The starting design is a 124-residue nanobody modelled against an HMA domain-containing protein from Prevotellaceae. All three of its CDRs gather around one target loop and the end of the helix leading into it.

Target: MEKKIFKVNGMACDHCKAKVERTLSCLKGVDSAEVDLANHTVAVTYDEELIKPTNLKKAVDEAGYEFQV

Starting design: QVQLVESGGGLVQAGGSLRLSCAASRYISSNAAMAWFRRAPGKEREFVAAIWGRRDSTYYADSVKGRFTISRDHAKNTVSLQMNSLRPEDTAVYYCAIDSSSLYLDREGEYDYWGQGTRVTVSA

Predicted starting complex, target first:
């Protein structure tokens, strides 16, 4: 398990926070996702053997945000 | 290649509890996801809960979070769903499913193996 903080652009409100957190949490390999709206970040705890940061980016970008690896 | 058998369904009054079990015929890798889906009369099958990984990480549909608990026994190759505070809208056939290589826990098309289902009826 690894925990890393990623920058995510385009999150403005609690609805955006919930959407990003759900988007990441439904991925196999992601244990938890915690958005910090004030800093425009998400802290992701994930299994690096099952999922890579590029998979996280693809899912969040498809949800309508800009996830930075 | 893998057979899944659900059990524990039945009739229960609203507010009641049931525990579903699903037994797999062969060893299931801890890296595989095991999940429950359900199909209510006249509706599409929907995601309920999943469990994955060596630490038994879980993910729940919003409609059941806080009421349902998924768990598994690696030695017995079983996954269970504890359903508390049941409501009439929980009435459905419940299916156990296993993936081997999926990315998305909540998409039924990601799961390779399915049980035949067990019926749960929650009366008002």
């Amino acid at each position: 398990m690894e925990k890393k903080i990623f920058k995510v652009n385009g999150m403005a409100c609690d609805h955006c926070k919930a959407k990003v957190e759900r988007t990441l949490s439904c991925l196999k390999g992601v244990d938890s996702a915690e958005v910090d709206l004030a800093n425009h970040t998400v802290a992701v705890t994930y299994d690096e053997e099952l999922i890579k940061p590029t998979n996280l980016k693809k899912a969040v970008d498809e949800a309508g945000y800009e996830f930075q690896v | 290649q893998v057979q899944l058998v659900e059990s524990g369904g039945g009739l229960v009054q609203a507010g009641g509890s049931l525990r579903l079990s699903c037994a797999a015929s062969r060893y299931i890798s801890s890296n595989a996801a095991m999940a429950w889906f359900r199909r209510a009369p006249g509706k599409e099958r929907e995601f309920v809960a999943a469990i994955w990984g060596r630490r038994d990480s879980t993910y729940y549909a919003d409609s059941v979070k806080g009421r349902f608990t998924i768990s598994r026994d690696h030695a017995k190759n079983t996954v269970s769903l504890q359903m508390n505070s049941l409501r009439p809208e929980d009435t459905a056939v419940y299916y156990c499913a296993i993936d081997s290589s999926s990315l998305y826990l909540d998409r039924e098309g990601e799961y390779d193996y399915w049980g035949q289902g067990t019926r749960v009826t929650v009366s008002a």

Numbering runs sequentially along each chain rather than by an antibody scheme, and residues are the binder's unless called the target's. In CDR1, Asn31 reaches target Lys28 and Leu50. In CDR2, Trp52 lies across the target loop from Lys28 to Asp31. In CDR3, Asp99 pairs with target Lys28, while Leu103 through Asp106 run along target Cys26 to Lys28. All structures and outcomes here are model predictions, and experiments might show otherwise.

## Trial 1: L105F

Q: Does L105F undermine what the starting design already does well?

A: Yes, it is predicted to undermine it badly. Leu105 makes a backbone hydrogen bond with target Cys26 and nestles against target Cys26, Leu27 and Lys28. With phenylalanine, no reliable binding arrangement emerges, perhaps because the ring is too bulky.

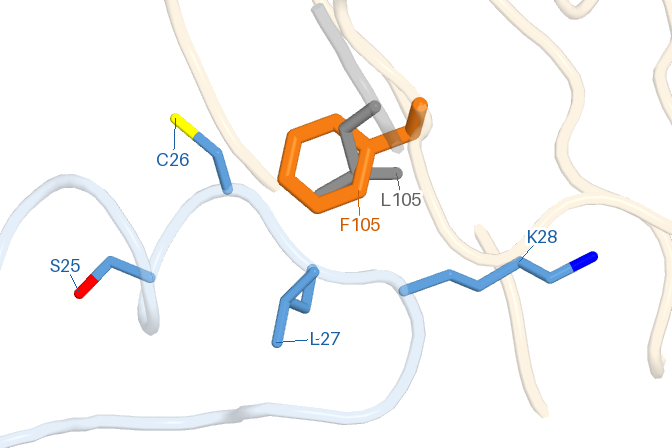
L105F near target Cys26, Leu27 and Lys28, with the old side chain gray, the new one orange and target residues blue. Here and below, any dashes link polar atoms that lie close in one sampled model; the text goes by what most predictions agree on, which may be fewer bonds.

## Trial 2: N31W

Q: Is N31W deleterious to binding?

A: Yes, it is computed to be deleterious. Asn31 has a backbone hydrogen bond to target Lys28 and touches target Leu50. The tryptophan variant cannot be placed with confidence, which suggests limited room here.

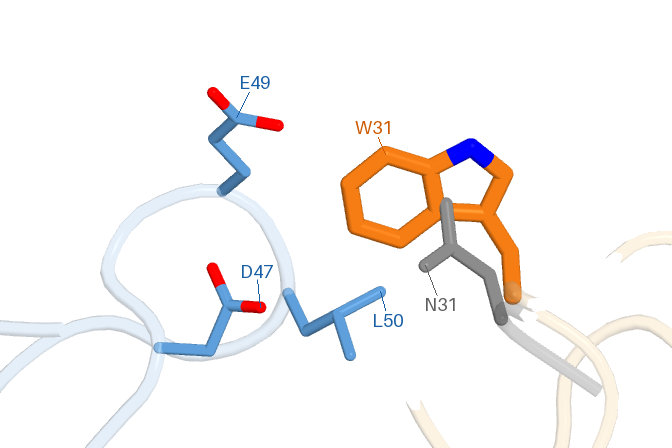
N31W beside target Asp47, Glu49 and Leu50.

## Trial 3: W52R

Q: Does W52R reduce affinity for the target?

A: Yes, predicted affinity falls steeply. Trp52 covers target Met1, Leu50 and Lys28 through Asp31. With arginine the complex becomes uncertain, probably because a flexible, charged chain cannot replace that broad, flat surface.

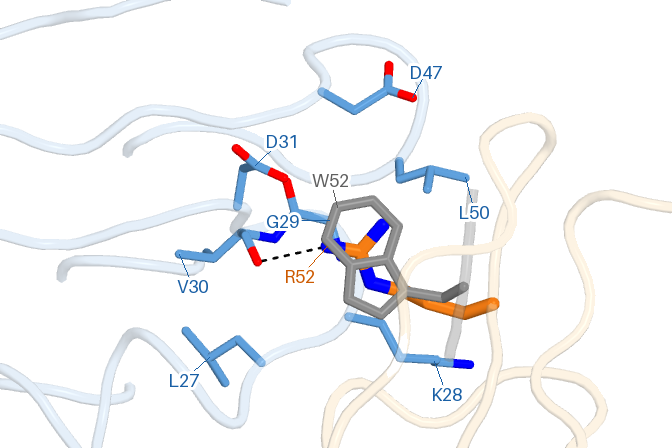
W52R against target Leu27 through Asp31 and Leu50.

## Trial 4: W52F

Q: Would ordering W52F give me a better binder?

A: No, a worse binder is expected. Phenylalanine keeps an aromatic ring, yet it also yields no dependable placement. The target loop seems to need tryptophan's larger double ring.

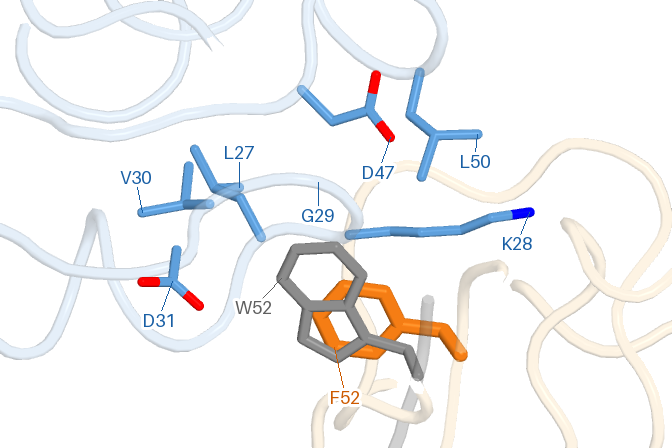
W52F against target Leu27 through Asp31 and Leu50.

## Trial 5: S102E

Q: Should S102E go into the affinity-maturation round?

A: No, it weakens modelled binding. In CDR3, Ser102 only grazes target Lys28, whereas Glu102 forms a backbone hydrogen bond to it. That gain does not explain a loss, so the negative charge may be responsible.

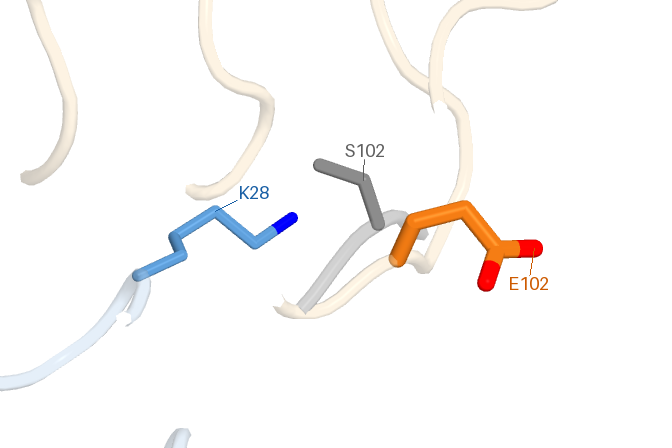
S102E near target Lys28.

## Trial 6: A32S

Q: In which direction does A32S push binding?

A: Nowhere; predicted binding stays put. Alanine and serine both just brush target Lys28 from CDR1, and the added hydroxyl finds no target partner. The starting design remains the incumbent.

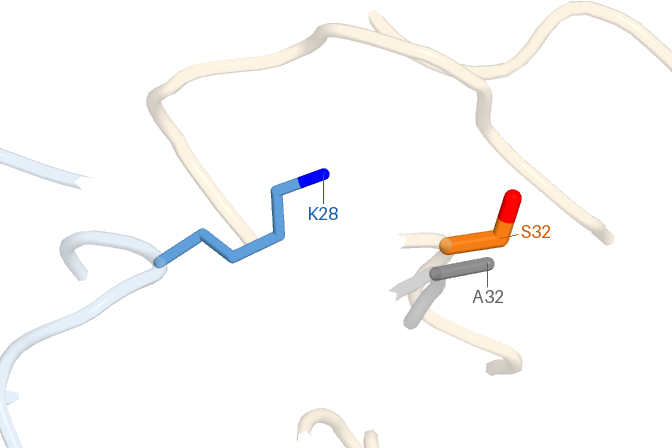
A32S near target Lys28.

## Trial 7: S102K

Q: Does S102K undermine what the incumbent does well?

A: No, it is predicted to build on it, and it is kept. Lys102 gains a backbone hydrogen bond to target Lys28, while Leu103 loses contact with target Leu27. Glutamate made the same bond and fared worse, so the benefit may come from positive charge, although no salt bridge appears.

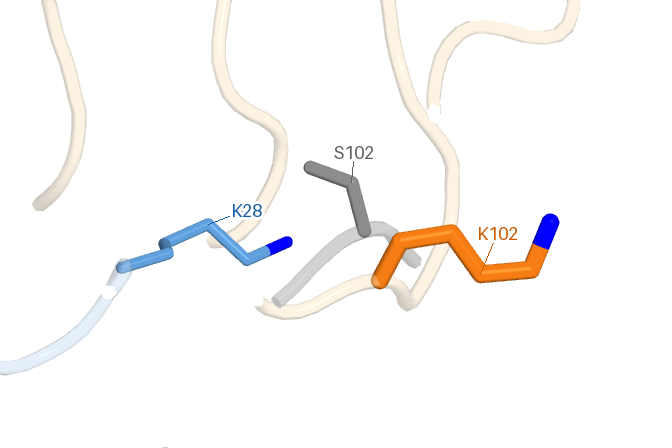
S102K near target Lys28.

## Trial 8: N31Q

Q: Is N31Q deleterious to binding?

A: No, it is computed to be neutral, and Asn31 stays. Glutamine preserves the backbone bond to target Lys28 and the contact with target Leu50. A slightly longer amide apparently fits where tryptophan does not.

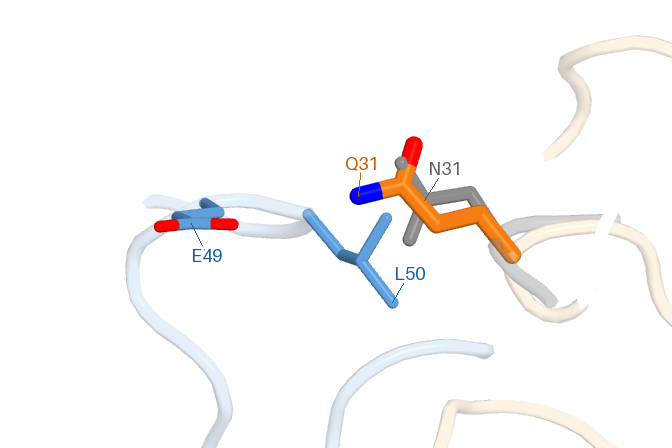
N31Q beside target Glu49 and Leu50.

## Trial 9: K102Q

Q: Does K102Q reduce affinity for the target?

A: Yes, predicted affinity decreases. The backbone bond to target Lys28 survives, while Leu103 trades contact with target Asn55 for target Leu27. Glutamine is long and polar but uncharged, which supports the idea that lysine's charge matters.

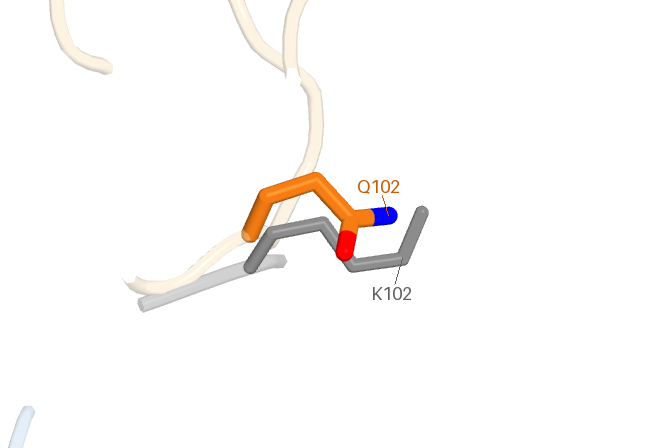
K102Q, with no target residue close enough to draw.

## Trial 10: Y104F

Q: Would ordering Y104F give me a better binder?

A: No, the prediction is a worse binder. Either ring at this CDR3 position rests on target Leu27. The missing hydroxyl seems to matter, though these contacts do not show why.

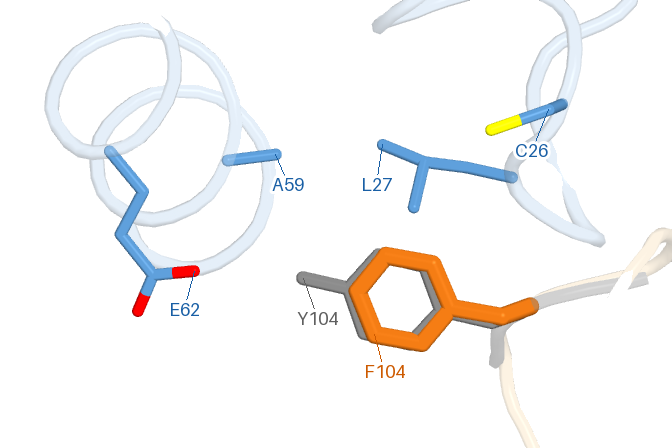
Y104F among target Cys26, Leu27, Ala59 and Glu62.

## Trial 11: D99L

Q: Should D99L go into the affinity-maturation round?

A: Yes, it greatly boosts predicted binding and joins S102K in the incumbent. Leucine gives up the salt bridge with target Lys28 but still lies against that residue, and Ser100 gains a backbone hydrogen bond to it. Burying aspartate may cost more than the charge pair repays, whereas leucine suits lysine's hydrocarbon stem.

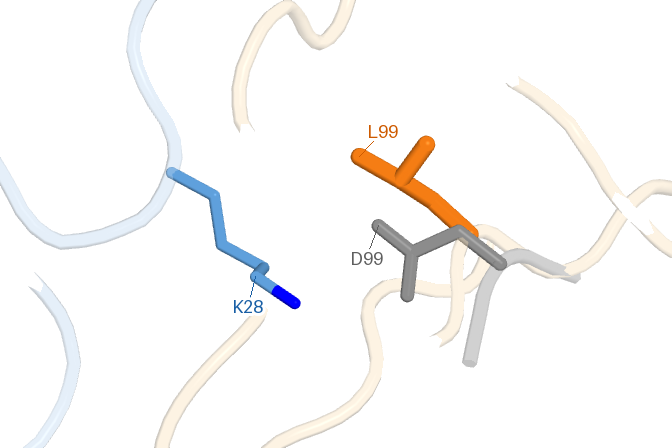
D99L beside target Lys28.

## Trial 12: R55M

Q: In which direction does R55M push binding?

A: Neither way in the model, so Arg55 stays. Methionine loses this CDR2 position's contact with target Met1, and Tyr104 parts from target Cys26. Neither contact appears to contribute much.

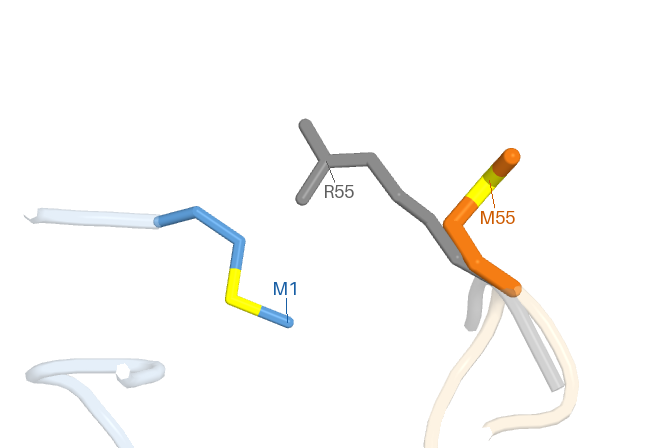
R55M near target Met1.

## Trial 13: Y59V

Q: Does Y59V undermine the incumbent's strengths?

A: No, it is predicted to build on them, and it is carried forward. In CDR2, Tyr59 presses on target Ser25 and Cys26, while valine only skims these and target Arg22. Elsewhere, Leu103 gains contact with target Lys28, and Tyr104 leaves target Cys26 to meet target Ala59 and hydrogen-bond to target Glu62. The smaller residue may let CDR3 settle more favorably.

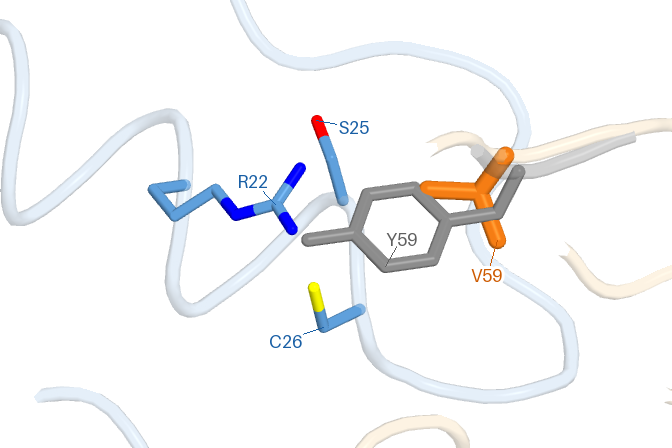
Y59V facing target Arg22, Ser25 and Cys26.

## Trial 14: K102D

Q: Is K102D deleterious to binding?

A: Yes, it is modelled as deleterious. The backbone bond to target Lys28 persists, but Leu99 loses its contact with that residue. As with glutamate, negative charge seems unwelcome here.

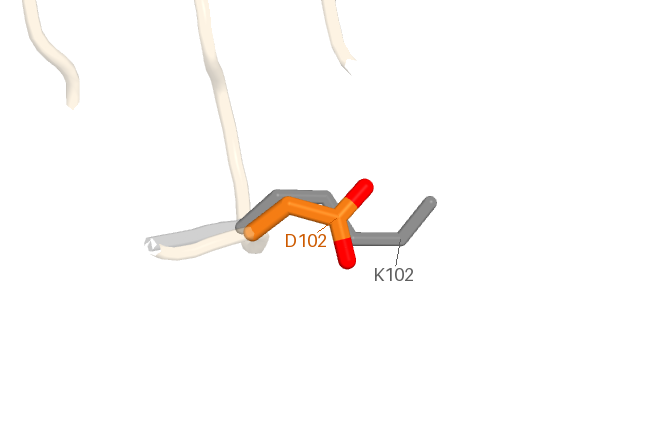
K102D, with no target residue near enough to show.

## Trial 15: L99I

Q: Does L99I reduce affinity for the target?

A: No, computed affinity holds steady, and Leu99 stays. Isoleucine hardly reaches target Lys28, but Ala33 now touches that lysine and Trp52 meets target Asp47, which may compensate.

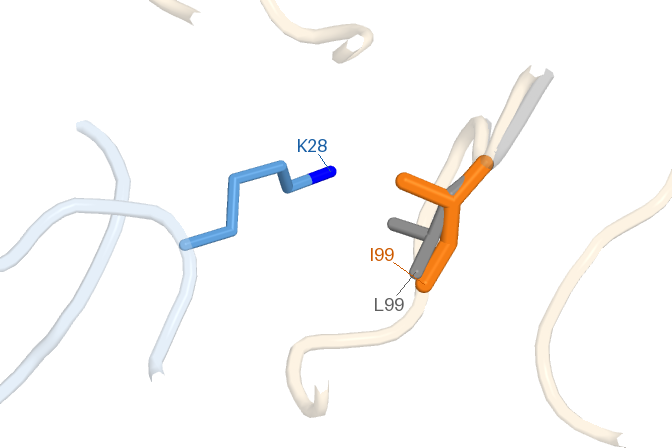
L99I beside target Lys28.

## Trial 16: Y104K

Q: Would ordering Y104K give me a better binder?

A: No, a far worse one is expected. Lysine replaces the hydrogen bond to target Glu62 with a salt bridge, but forfeits the ring's packing against target Leu27 and Ala59. Trp52 also loses target Met1. A charge pair apparently cannot make up for that nonpolar contact.

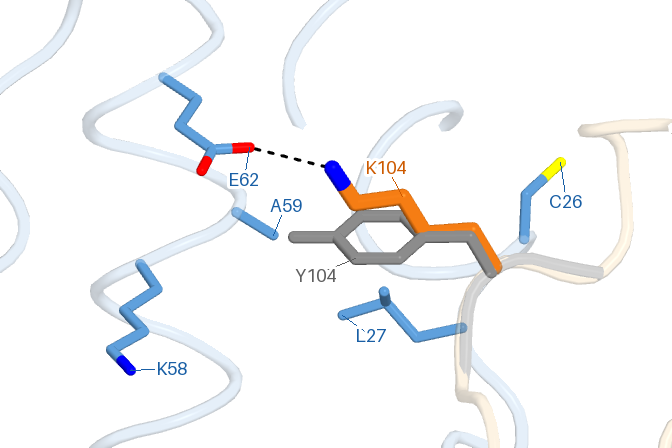
Y104K among target Leu27, Lys58, Ala59 and Glu62.

## Trial 17: R107K

Q: Should R107K go into the affinity-maturation round?

A: It is optional, since predicted binding is about the same, and Arg107 stays. This CDR3 arginine forms a salt bridge with target Glu62, while lysine holds no lasting target contact. The bridge therefore seems to add little.

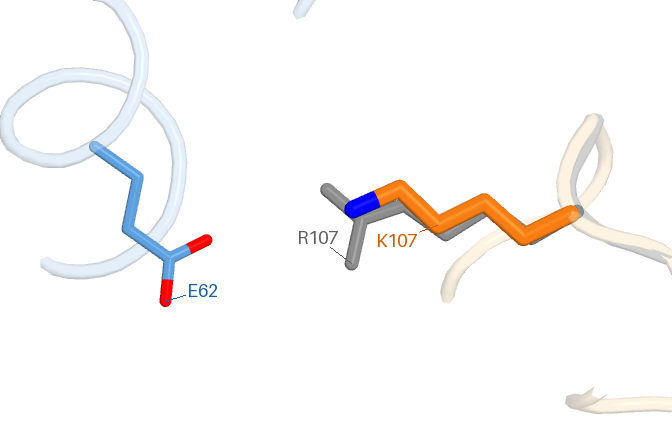
R107K near target Glu62.

## Trial 18: L105F

Q: In which direction does L105F push binding in the current incumbent?

A: Sharply downward, by prediction, as it did in the starting design. This time Phe105 retains the backbone bond and the contacts with target Cys26 to Lys28, but Tyr104 loses its hydrogen bond to target Glu62. The larger ring may unseat its neighbor.

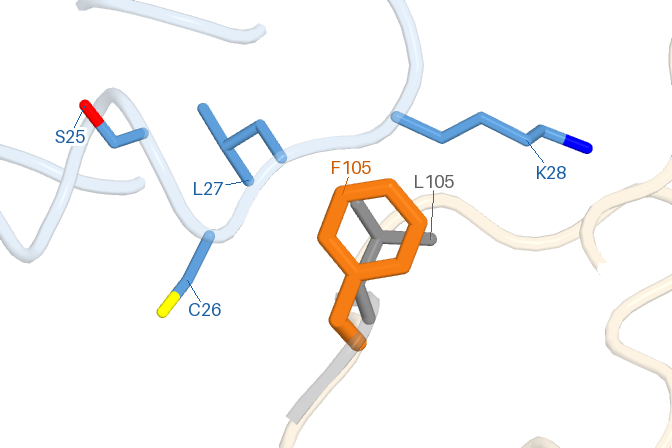
L105F against target Ser25 through Lys28.

## Trial 19: S57G

Q: Does S57G undermine what the incumbent does well?

A: No, it is predicted to keep pace, and Ser57 stays. Glycine removes this CDR2 position's hydrogen bond to target Asp31. That bond seems dispensable, perhaps because water can replace it.

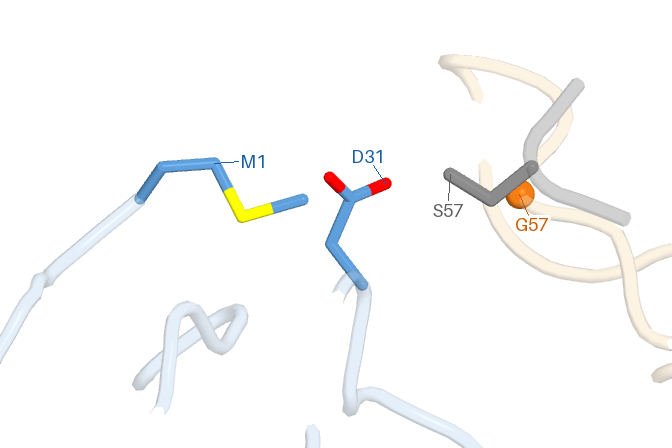
S57G near target Met1 and Asp31.

## The final design

The overall best design carries the mutations Y59V/D99L/S102K. It is predicted to bind far better than the start, with a confidently modelled interface.

Final design: QVQLVESGGGLVQAGGSLRLSCAASRYISSNAAMAWFRRAPGKEREFVAAIWGRRDSTVYADSVKGRFTISRDHAKNTVSLQMNSLRPEDTAVYYCAILSSKLYLDREGEYDYWGQGTRVTVSA

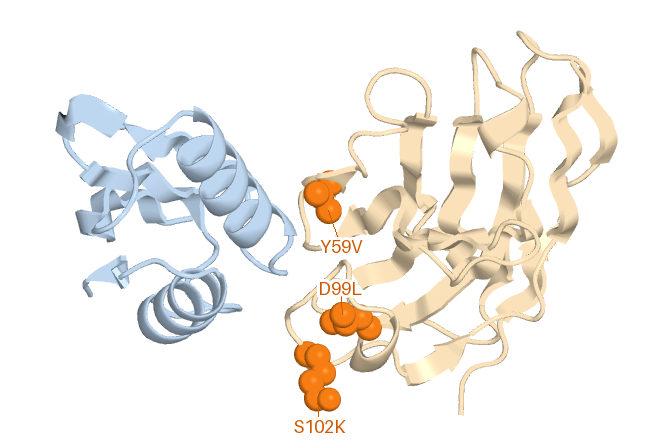
The whole final complex, with the target pale blue, the binder pale orange and the Y59V/D99L/S102K side chains as orange spheres.

## What this target wants

The predictions favor a binder that grips target Cys26 to Lys28 through backbone hydrogen bonds and closely fitted nonpolar side chains. Trp52 covers the target loop, Leu103 and Leu105 pair with the target backbone, and Tyr104 offers both a ring for target Leu27 and Ala59 and a hydroxyl for target Glu62.

Around that core, they favor leucine or isoleucine over aspartate at binder position 99, lysine at 102, and valine over tyrosine at 59. The mutations tried at 32, 55, 57 and 107 make little predicted difference, as does glutamine at 31.

They disfavor tryptophan at 31, phenylalanine at 105, acids or glutamine at 102, and the tested replacements of Trp52 and Tyr104. On this surface, salt bridges appear to be worth less than good packing.